Side-chain changes in a minibinder against a bacterial Roadblock/LC7 protein

The target is a bacterial Roadblock/LC7 domain-containing protein, or possibly one domain of it. The site combines an exposed β-strand, the loops at either end and a neighbouring helical surface. The binder is a 78-residue miniprotein.

Target sequence: MDTRKASASERFARRISQIDGVASFVLVRRDGRVITHNLDDPDDLAALTTLCGLQADSIARALGFSQIDTLMLRRKEKEHLALFKLDRYFLGIIQRPDSDSEKLAQDVRSFLATLKPRTPRN

Starting binder: MKKLNIKLDIDDPKEALEKLAKNKKVSKEIKEIIKEILEEVPDDDEDKLMTGLVKIFYLIAKSGKLNKEIVPDLDISQ

The two are predicted to dock like this:
Amino acid sequence: MDTRKASASERFARRISQIDGVASFVLVRRDGRVITHNLDDPDDLAALTTLCGLQADSIARALGFSQIDTLMLRRKEKEHLALFKLDRYFLGIIQRPDSDSEKLAQDVRSFLATLKPRTPRN
Amino acid sequence: MKKLNIKLDIDDPKEALEKLAKNKKVSKEIKEIIKEILEEVPDDDEDKLMTGLVKIFYLIAKSGKLNKEIVPDLDISQ
């Protein structure tokens, strides 16, 4: 029995994985470093999430916004990519094709909204 | 802060790039970049084609022309 307390990254991964429709996810920094994931090999999804996230932020700024909140890339009869901005990170989610993408986005946004800002170090 | 939500229905990223390369409202400079992506990225590398497509959307947005007339499946909201 594993009685160690879960790290923040482990708790995050558990919560995201419990959202209905999430097949795979990565949480990455803007430089592409993987913070947490539920994959055997996160490298491809991490690269896709980082590159699309940086470009989505650039699109938002070009359109007069401060940053991206969500980028939904829906594909015909294939897994969808849902990308969410979280503070300095990007969350990339591969959605199962038989799931409700609007509900998944609502559930992810609701979870992310429960996360508290990082406490500054003094 | 003003945050942006973007929703794109992309059945096939290669097909989307090809349509943009033929779109009369897309600048010649951007069309050349699309052609370079289509020549260099293998047809079966959907991740790289998707990344390329999102880069093209950024370039169109930078030129002030990203809208539903150019990308009909684009949905933008706060």
């Amino acid at each position: 029995m594993d009685t160690r307390k879960a790290s923040a990254s482990e708790r995050f991964a558990r919560r995201i994985s419990q959202i209905d429709g999430v097949a795979s996810f990565v949480l990455v920094r803007r430089d592409g470093r993987v913070i947490t994931h539920n994959l055997d090999d996160p490298d491809d999804l991490a690269a896709l999430t980082t590159l699309c996230g940086l470009q989505a932020d650039s699109i938002a700024r070009a359109l007069g916004f401060s940053q991206i909140d969500t980028l939904m890339l829906r594909r015909k009869e294939k897994e969808h990519l849902a990308l969410f901005k979280l503070d300095r990170y990007f969350l990339g989610i591969i959605q199962r094709p038989d799931s409700d993408s609007e509900k998944l986005a609502q559930d992810v946004r609701s979870f992310l909204a429960t996360l508290k800002p990082r406490t500054p170090r003094n | 802060m003003k945050k942006l939500n973007i929703k794109l229905d992309i059945d096939d990223p290669k097909e989307a790039l090809e349509k943009l390369a033929k779109n009369k409202k897309v600048s010649k400079e951007i069309k050349e970049i699309i052609k370079e992506i289509l020549e260099e990225v293998p047809d079966d590398d959907e991740d790289k084609l998707m990344t390329g497509l999102v880069k093209i959307f950024y370039l169109i947005a930078k030129s002030g022309k990203l809208n539903k007339e150019i990308v009909p499946d684009l949905d933008i909201s706060q």

All structures and outcomes here are computed, and none has been checked by experiment.

In the starting model, the binder's first strand pairs with the target strand running from T70 to R74. The binder's third helix lies across the target's helical surface, including L48, L51, S58, I59 and L63. Changes are named by binder position, and each mutant is made from the best design so far and compared with it.

1. L8T + D9N is predicted to bind far better than the starting design. Both positions are in the binder's pairing strand. T8 gives up the leucine's contact with target L73 but keeps the backbone hydrogen bonds to M72 and R74, while N9 replaces a salt bridge to target R74 with a hydrogen bond. Elsewhere, binder D11 gains a hydrogen bond to the backbone of target K76, and binder V54 meets target C52. Threonine is a good strand former and may help the pairing settle, though the two changes cannot be credited separately. Both are carried forward.

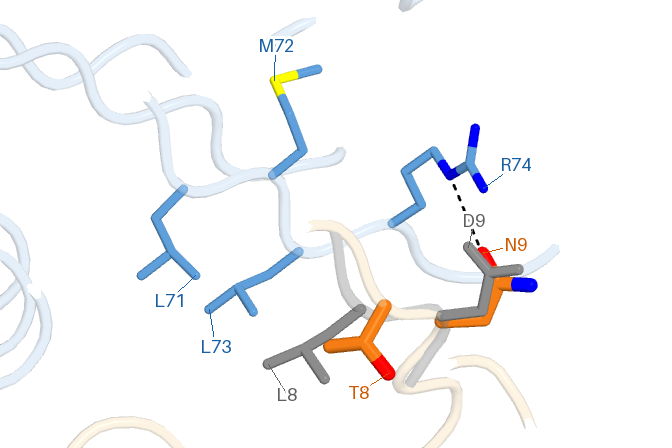
L8T + D9N near target L71, M72, L73 and R74, with old side chains in gray, new ones in orange and target residues in blue. Here and below, any dashes link polar atoms that lie close in one sampled model; the text follows the consensus of the predictions, so the two can differ.

2. I10V comes out plainly ahead in the prediction. This loop residue sits just past the binder's strand. Valine loses the isoleucine's contact with target L73, keeps the backbone pairing with R74 and adds a hydrogen bond from its backbone to R75. The smaller side chain may let the loop lie closer to the target. V10 joins T8 and N9 in the best design so far.

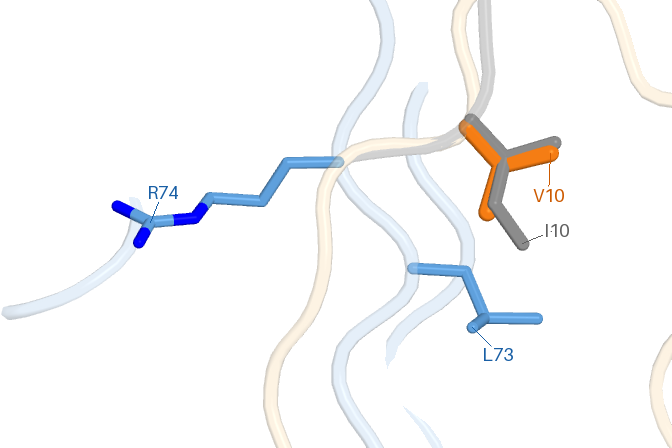
I10V beside target L73 and R74.

3. The predicted effect of K3T + Y58D is strongly negative. In the binder's strand, K3 lies against target Q67 and D69, whereas threonine reaches only D69. In the binder's helix, Y58 rests on target S58 and I59, and aspartate still touches I59 while hydrogen bonding to the serine. Backbone pairing also frays, between binder L4 and target T70 and between binder V10 and target R74. This mutant alone cannot apportion the damage, and neither change is kept.

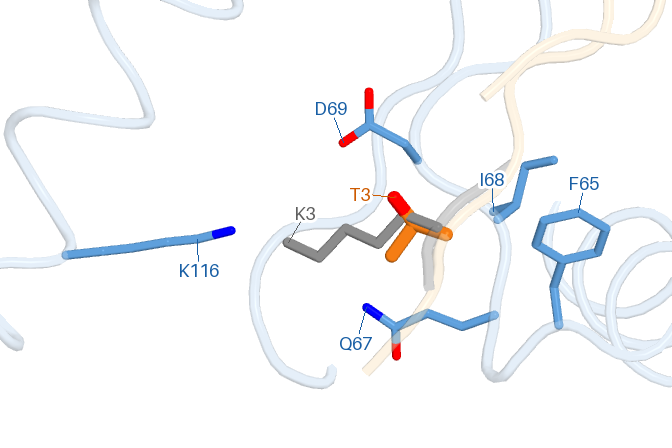
K3T with target F65, Q67, I68, D69 and K116.

4. M1I is predicted to bind much worse and is dropped. The binder's first residue only grazes target S66 and Q67 as methionine, and only S66 as isoleucine. The hydrogen bond from binder V10 to target R75 also disappears, at the opposite end of the strand. So small a local difference does not readily explain the size of the loss.

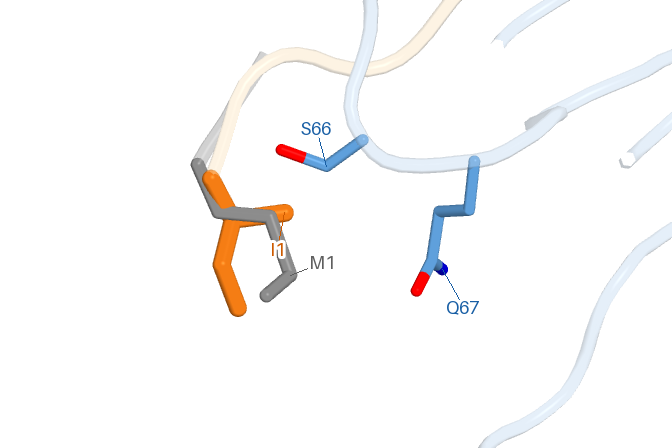
M1I next to target S66 and Q67.

5. D47N is predicted to be harmless, with no real gain either. D47, in the binder's third helix, sits close to the like charge of target D44. Asparagine removes that pairing and leans against target L48. The repulsion apparently costs little, perhaps because water screens it, and D47 stays.

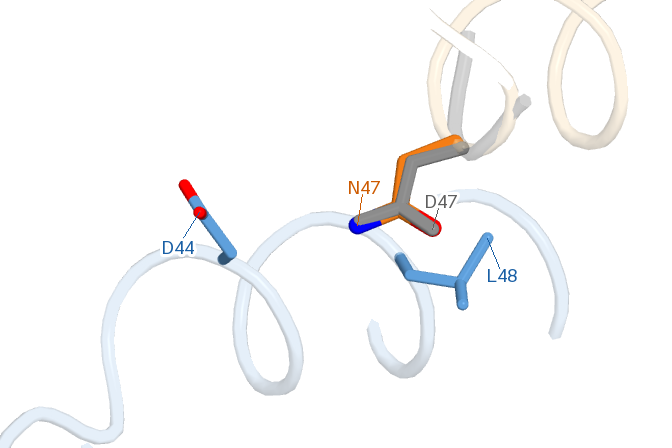
D47N near target D44 and L48.

6. K3T by itself comes out far behind in the prediction. Threonine again keeps the contact with target D69 and loses Q67. Backbone pairing is disturbed from binder L4 to target T70, and from binder T8 and V10 to target R74. Lysine's reach, and possibly its positive charge beside D69, may help hold the strand in place. Threonine's preference for strands is evidently not enough at this position, so K3 stays.

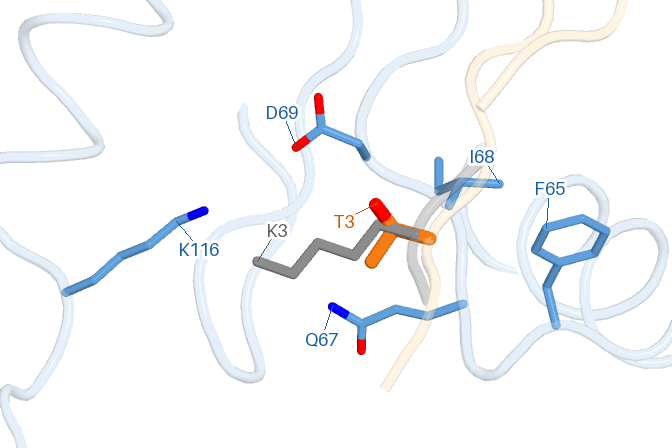
K3T among target F65, Q67, I68, D69 and K116.

7. For K3T + K55R, the predicted effect is plainly negative. T3 once more lets go of target Q67, and binder L4 loses its pairing with target T70. In the binder's helix, K55 lies against target Q55, which arginine only brushes. The loss is smaller than with K3T alone, so arginine may compensate somewhat, but its own contacts do not show how. The pair is discarded.

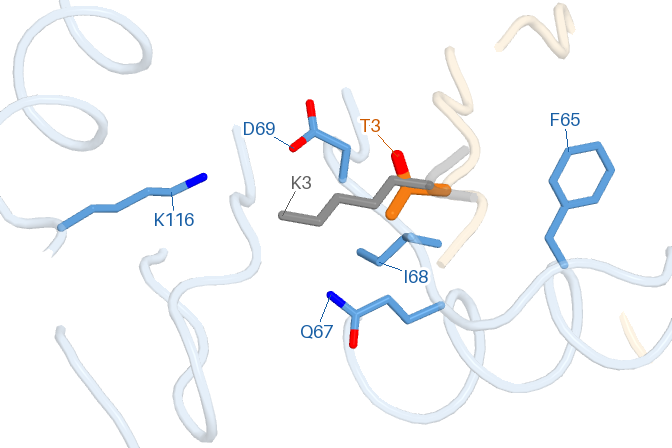
K3T shown against target F65, Q67, I68, D69 and K116.

8. T8F + Y58V is predicted to be very harmful. Binder F8 keeps the backbone bonds to target M72 and R74 and adds hydrophobic contact with L71 and L73. Binder V58 touches target Q55 as well as S58 and I59. Meanwhile, binder N5 and V10 lose hydrogen bonds to target T70 and R75. The ring may crowd the paired strands, or valine, a poor helix former, may be too short to stand in for tyrosine. The extra contacts do not pay off, and neither change is kept.

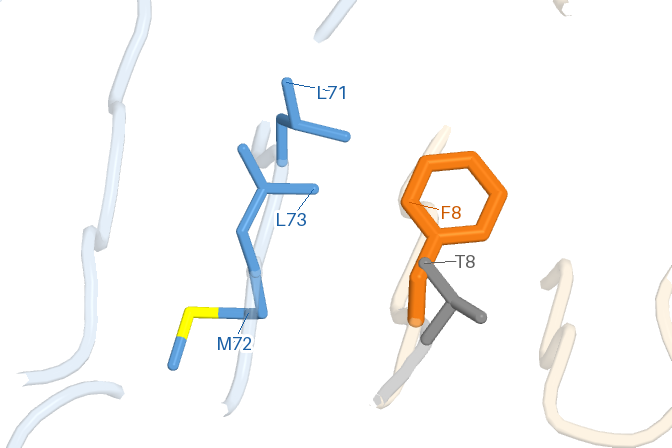
T8F beside target L71, M72 and L73.

9. Y58K is predicted to bind about as well as the best design so far. Lysine preserves the contacts with target S58 and I59, and also lies along target Q55 and hydrogen bonds to it. Its long aliphatic stem seems able to replace the ring, so this helix position need not be aromatic. With nothing gained, the tyrosine remains.

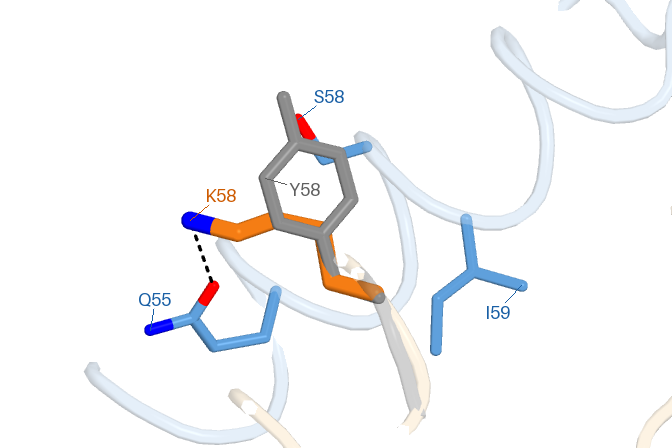
Y58K facing target Q55, S58 and I59.

10. Y58D alone has a large negative predicted effect. Aspartate hydrogen bonds to target S58 and touches I59, but binder V10 loses its bond to target R75. A short, charged side chain is probably a poor cover for the hydrophobic I59, whereas lysine can hold its charge farther away. Each change in the third mutant is therefore damaging by itself in the models, and this one is set aside too.

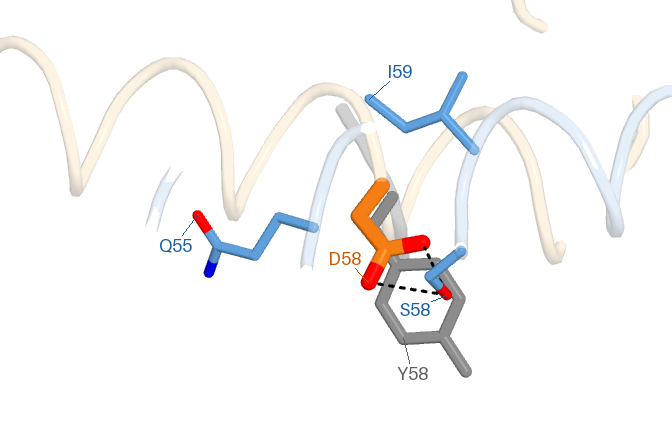
Y58D facing target Q55, S58 and I59.

11. E46F comes out level in the prediction. E46, in the binder's third helix, forms salt bridges with target R75 and K78. Phenylalanine gives these up and rests against R75. Either the bridges contribute little, as is common for exposed ion pairs, or the ring's contact with arginine makes up for them. E46 is retained.

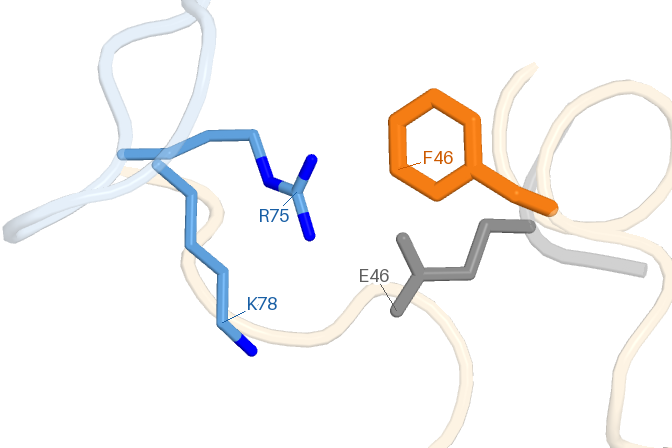
E46F near target R75 and K78.

12. K3L + D11W is predicted to bind much worse. Leucine in the binder's strand still contacts target Q67 and D69, but has no charge to complement the aspartate. Tryptophan in the binder's loop still touches target K76, but lacks D11's hydrogen bond to that residue's backbone. Binder N5 and V10 also lose hydrogen bonds to target T70 and R75. Either substitution could be responsible, and both are left behind.

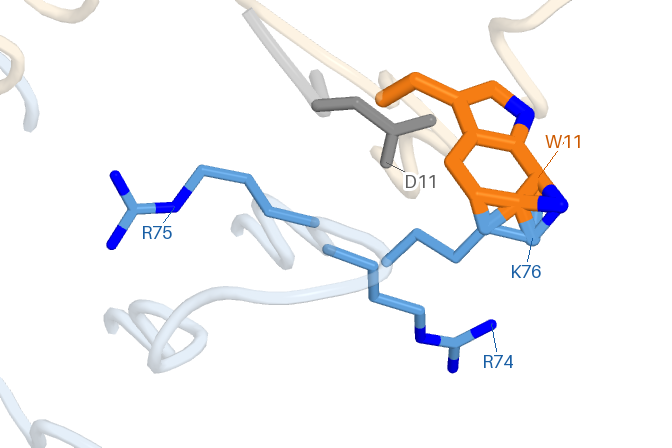
D11W with target R74, R75 and K76.

13. Y58G falls far behind in the prediction and is not kept. With no side chain, this binder position loses target S58 and hardly reaches I59, and the bond from binder V10 to target R75 goes too. Glycine leaves the patch uncovered and tends to destabilize helices, so both effects may contribute.

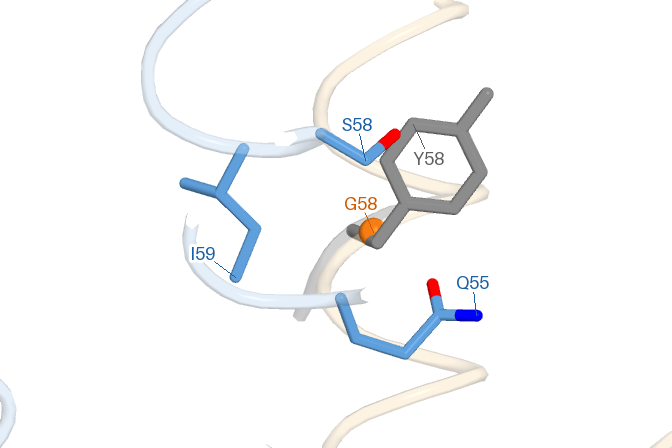
Y58G opposite target Q55, S58 and I59.

14. D11E is predicted to be very harmful. The longer binder side chain forms a salt bridge with target R74, and a backbone-to-backbone bond with K76 replaces the aspartate's hydrogen bond. However, neighbouring binder V10 loses its backbone bonds to target R74 and R75. The charge is unchanged, so the likely issue is geometry: one extra methylene may pull the loop out of its preferred position. D11 stays.

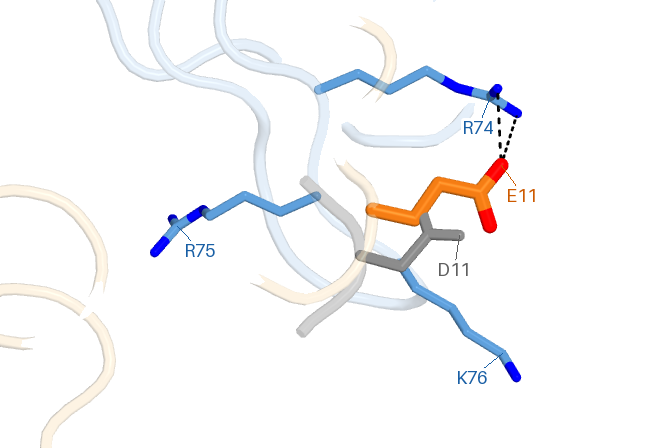
D11E beside target R74, R75 and K76.

15. With Y58F, the design is predicted to bind plainly worse. Phenylalanine contacts target S58 and I59 just as tyrosine does, although binder V10 loses its bond to target R75. The tyrosine hydroxyl has no identified hydrogen bond partner, so the local contacts leave the result unexplained. Taken with the tolerated lysine, it suggests that a polar tip suits this position. The change is dropped.

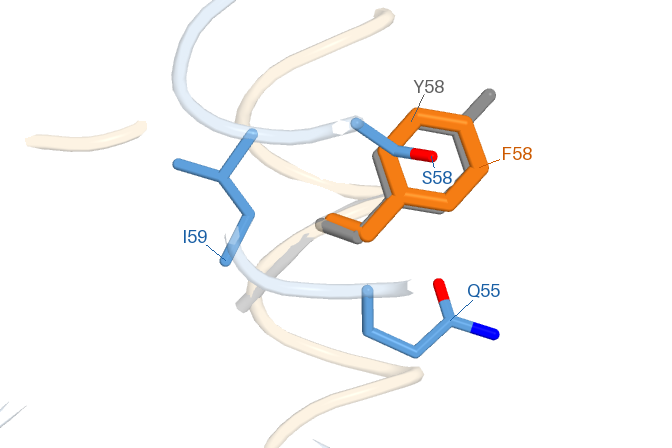
Y58F against target Q55, S58 and I59.

16. The predicted effect of D11E + T51L is strongly negative. Binder E11 touches target K76 without the aspartate's hydrogen bond. In the binder's helix, T51 contacts target L51, and the new leucine extends this to target L48 and C52, while binder V54 loses its own contact with C52. D11E already does badly alone, so this shows only that the leucine fails to rescue it. Neither is carried forward.

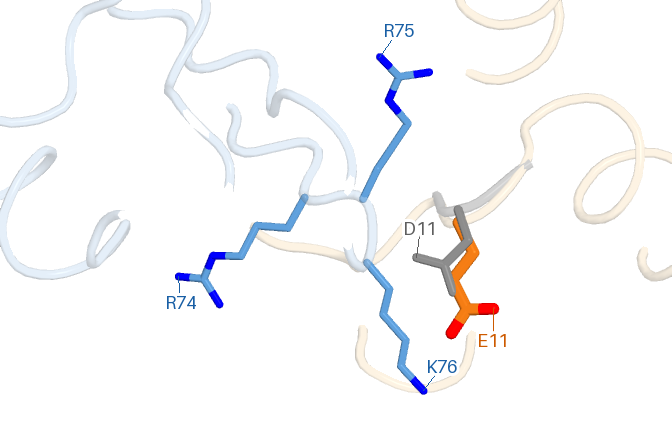
D11E near target R74, R75 and K76.

17. K2Y + L66Y comes out well behind in the prediction. Binder Y2 keeps the lysine's contact with target F65 and its backbone bonds to S66. In a distant part of the binder's chain, loop position 66 goes from skimming target I59 to skimming L63. Along the strand, binder L4 and N5 lose bonds to the backbone of target T70, and binder T8 loses its pairing with target R74. The rings may shift the strand, but their own contacts do not show which is responsible. Both are discarded.

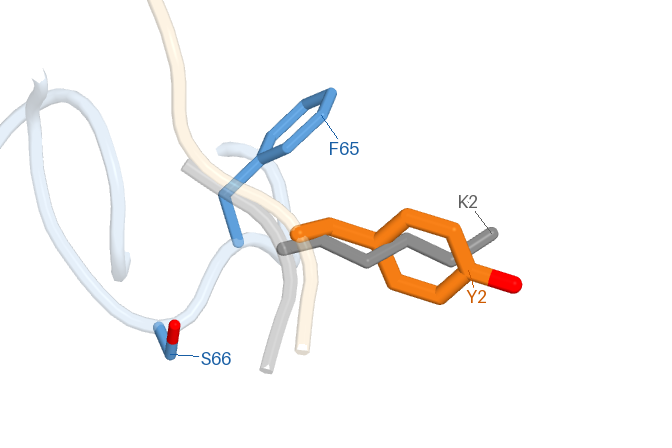
K2Y beside target F65 and S66.

18. K55T is predicted to bind far worse and is not kept. Threonine in the binder's helix makes only a glancing contact with target Q55, and binder V10 regains contact with target L73 while losing its bond to R75. Arginine also made little contact with Q55 without adding to the damage of K3T, so that contact alone is an unlikely explanation. Threonine's short, uncharged side chain or its weaker helix preference may matter more.

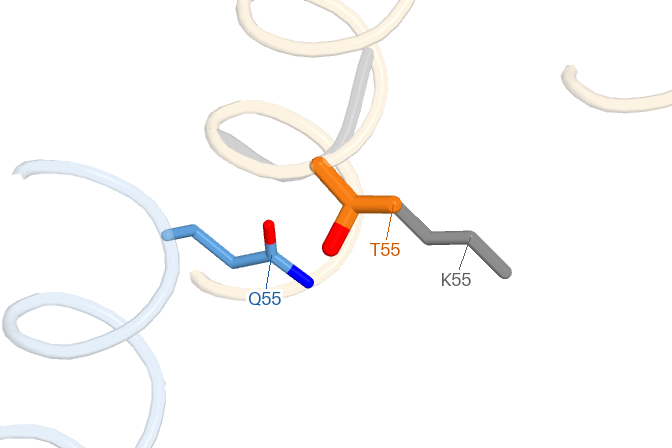
K55T next to target Q55.

The best design overall is the second mutant, which carries L8T + D9N + I10V. It is predicted to bind far better than the start, and its modelled interface is a confident one.

Final binder: MKKLNIKTNVDDPKEALEKLAKNKKVSKEIKEIIKEILEEVPDDDEDKLMTGLVKIFYLIAKSGKLNKEIVPDLDISQ

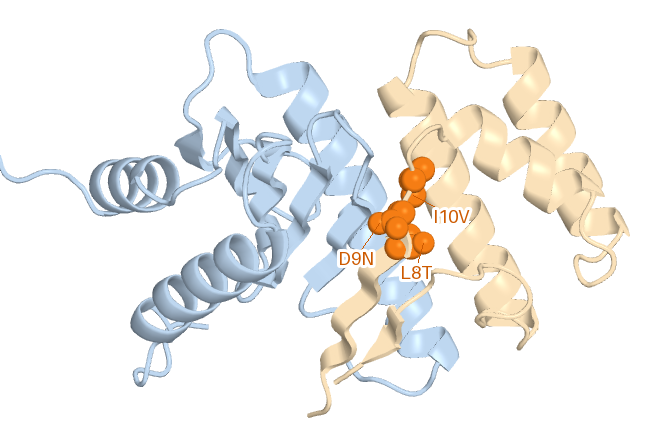
The whole final complex, with the target in pale blue, the binder in pale orange and side chains that differ from the start as orange spheres.

The predictions favor, above all, a binder whose backbone pairs cleanly along the target from S66 to R75. Binder L4 and I6 provide the hydrophobic support, against target A60, F65 and I68 and against I59, I68 and L71 respectively, though neither was varied. At the far end, the models prefer modest side chains: T8 and N9 as a pair, valine at 10, and the short aspartate at 11 reaching the backbone of target K76. At the near end, they prefer methionine to isoleucine at binder position 1 and lysine to threonine at position 3, beside target Q67 and D69.

On the binder's helix, the predictions favor a long side chain with a polar tip at position 58, either tyrosine or lysine, over target S58 and I59. Lysine is favored over threonine at binder position 55, while positions 46 and 47 each tolerate losing their negative charge. The changes to avoid are glycine, aspartate and, less severely, phenylalanine at 58, and glutamate at 11. More generally, the models do not reward a new salt bridge or extra hydrophobic contact when it comes at the expense of the hydrogen bonds along the paired strand.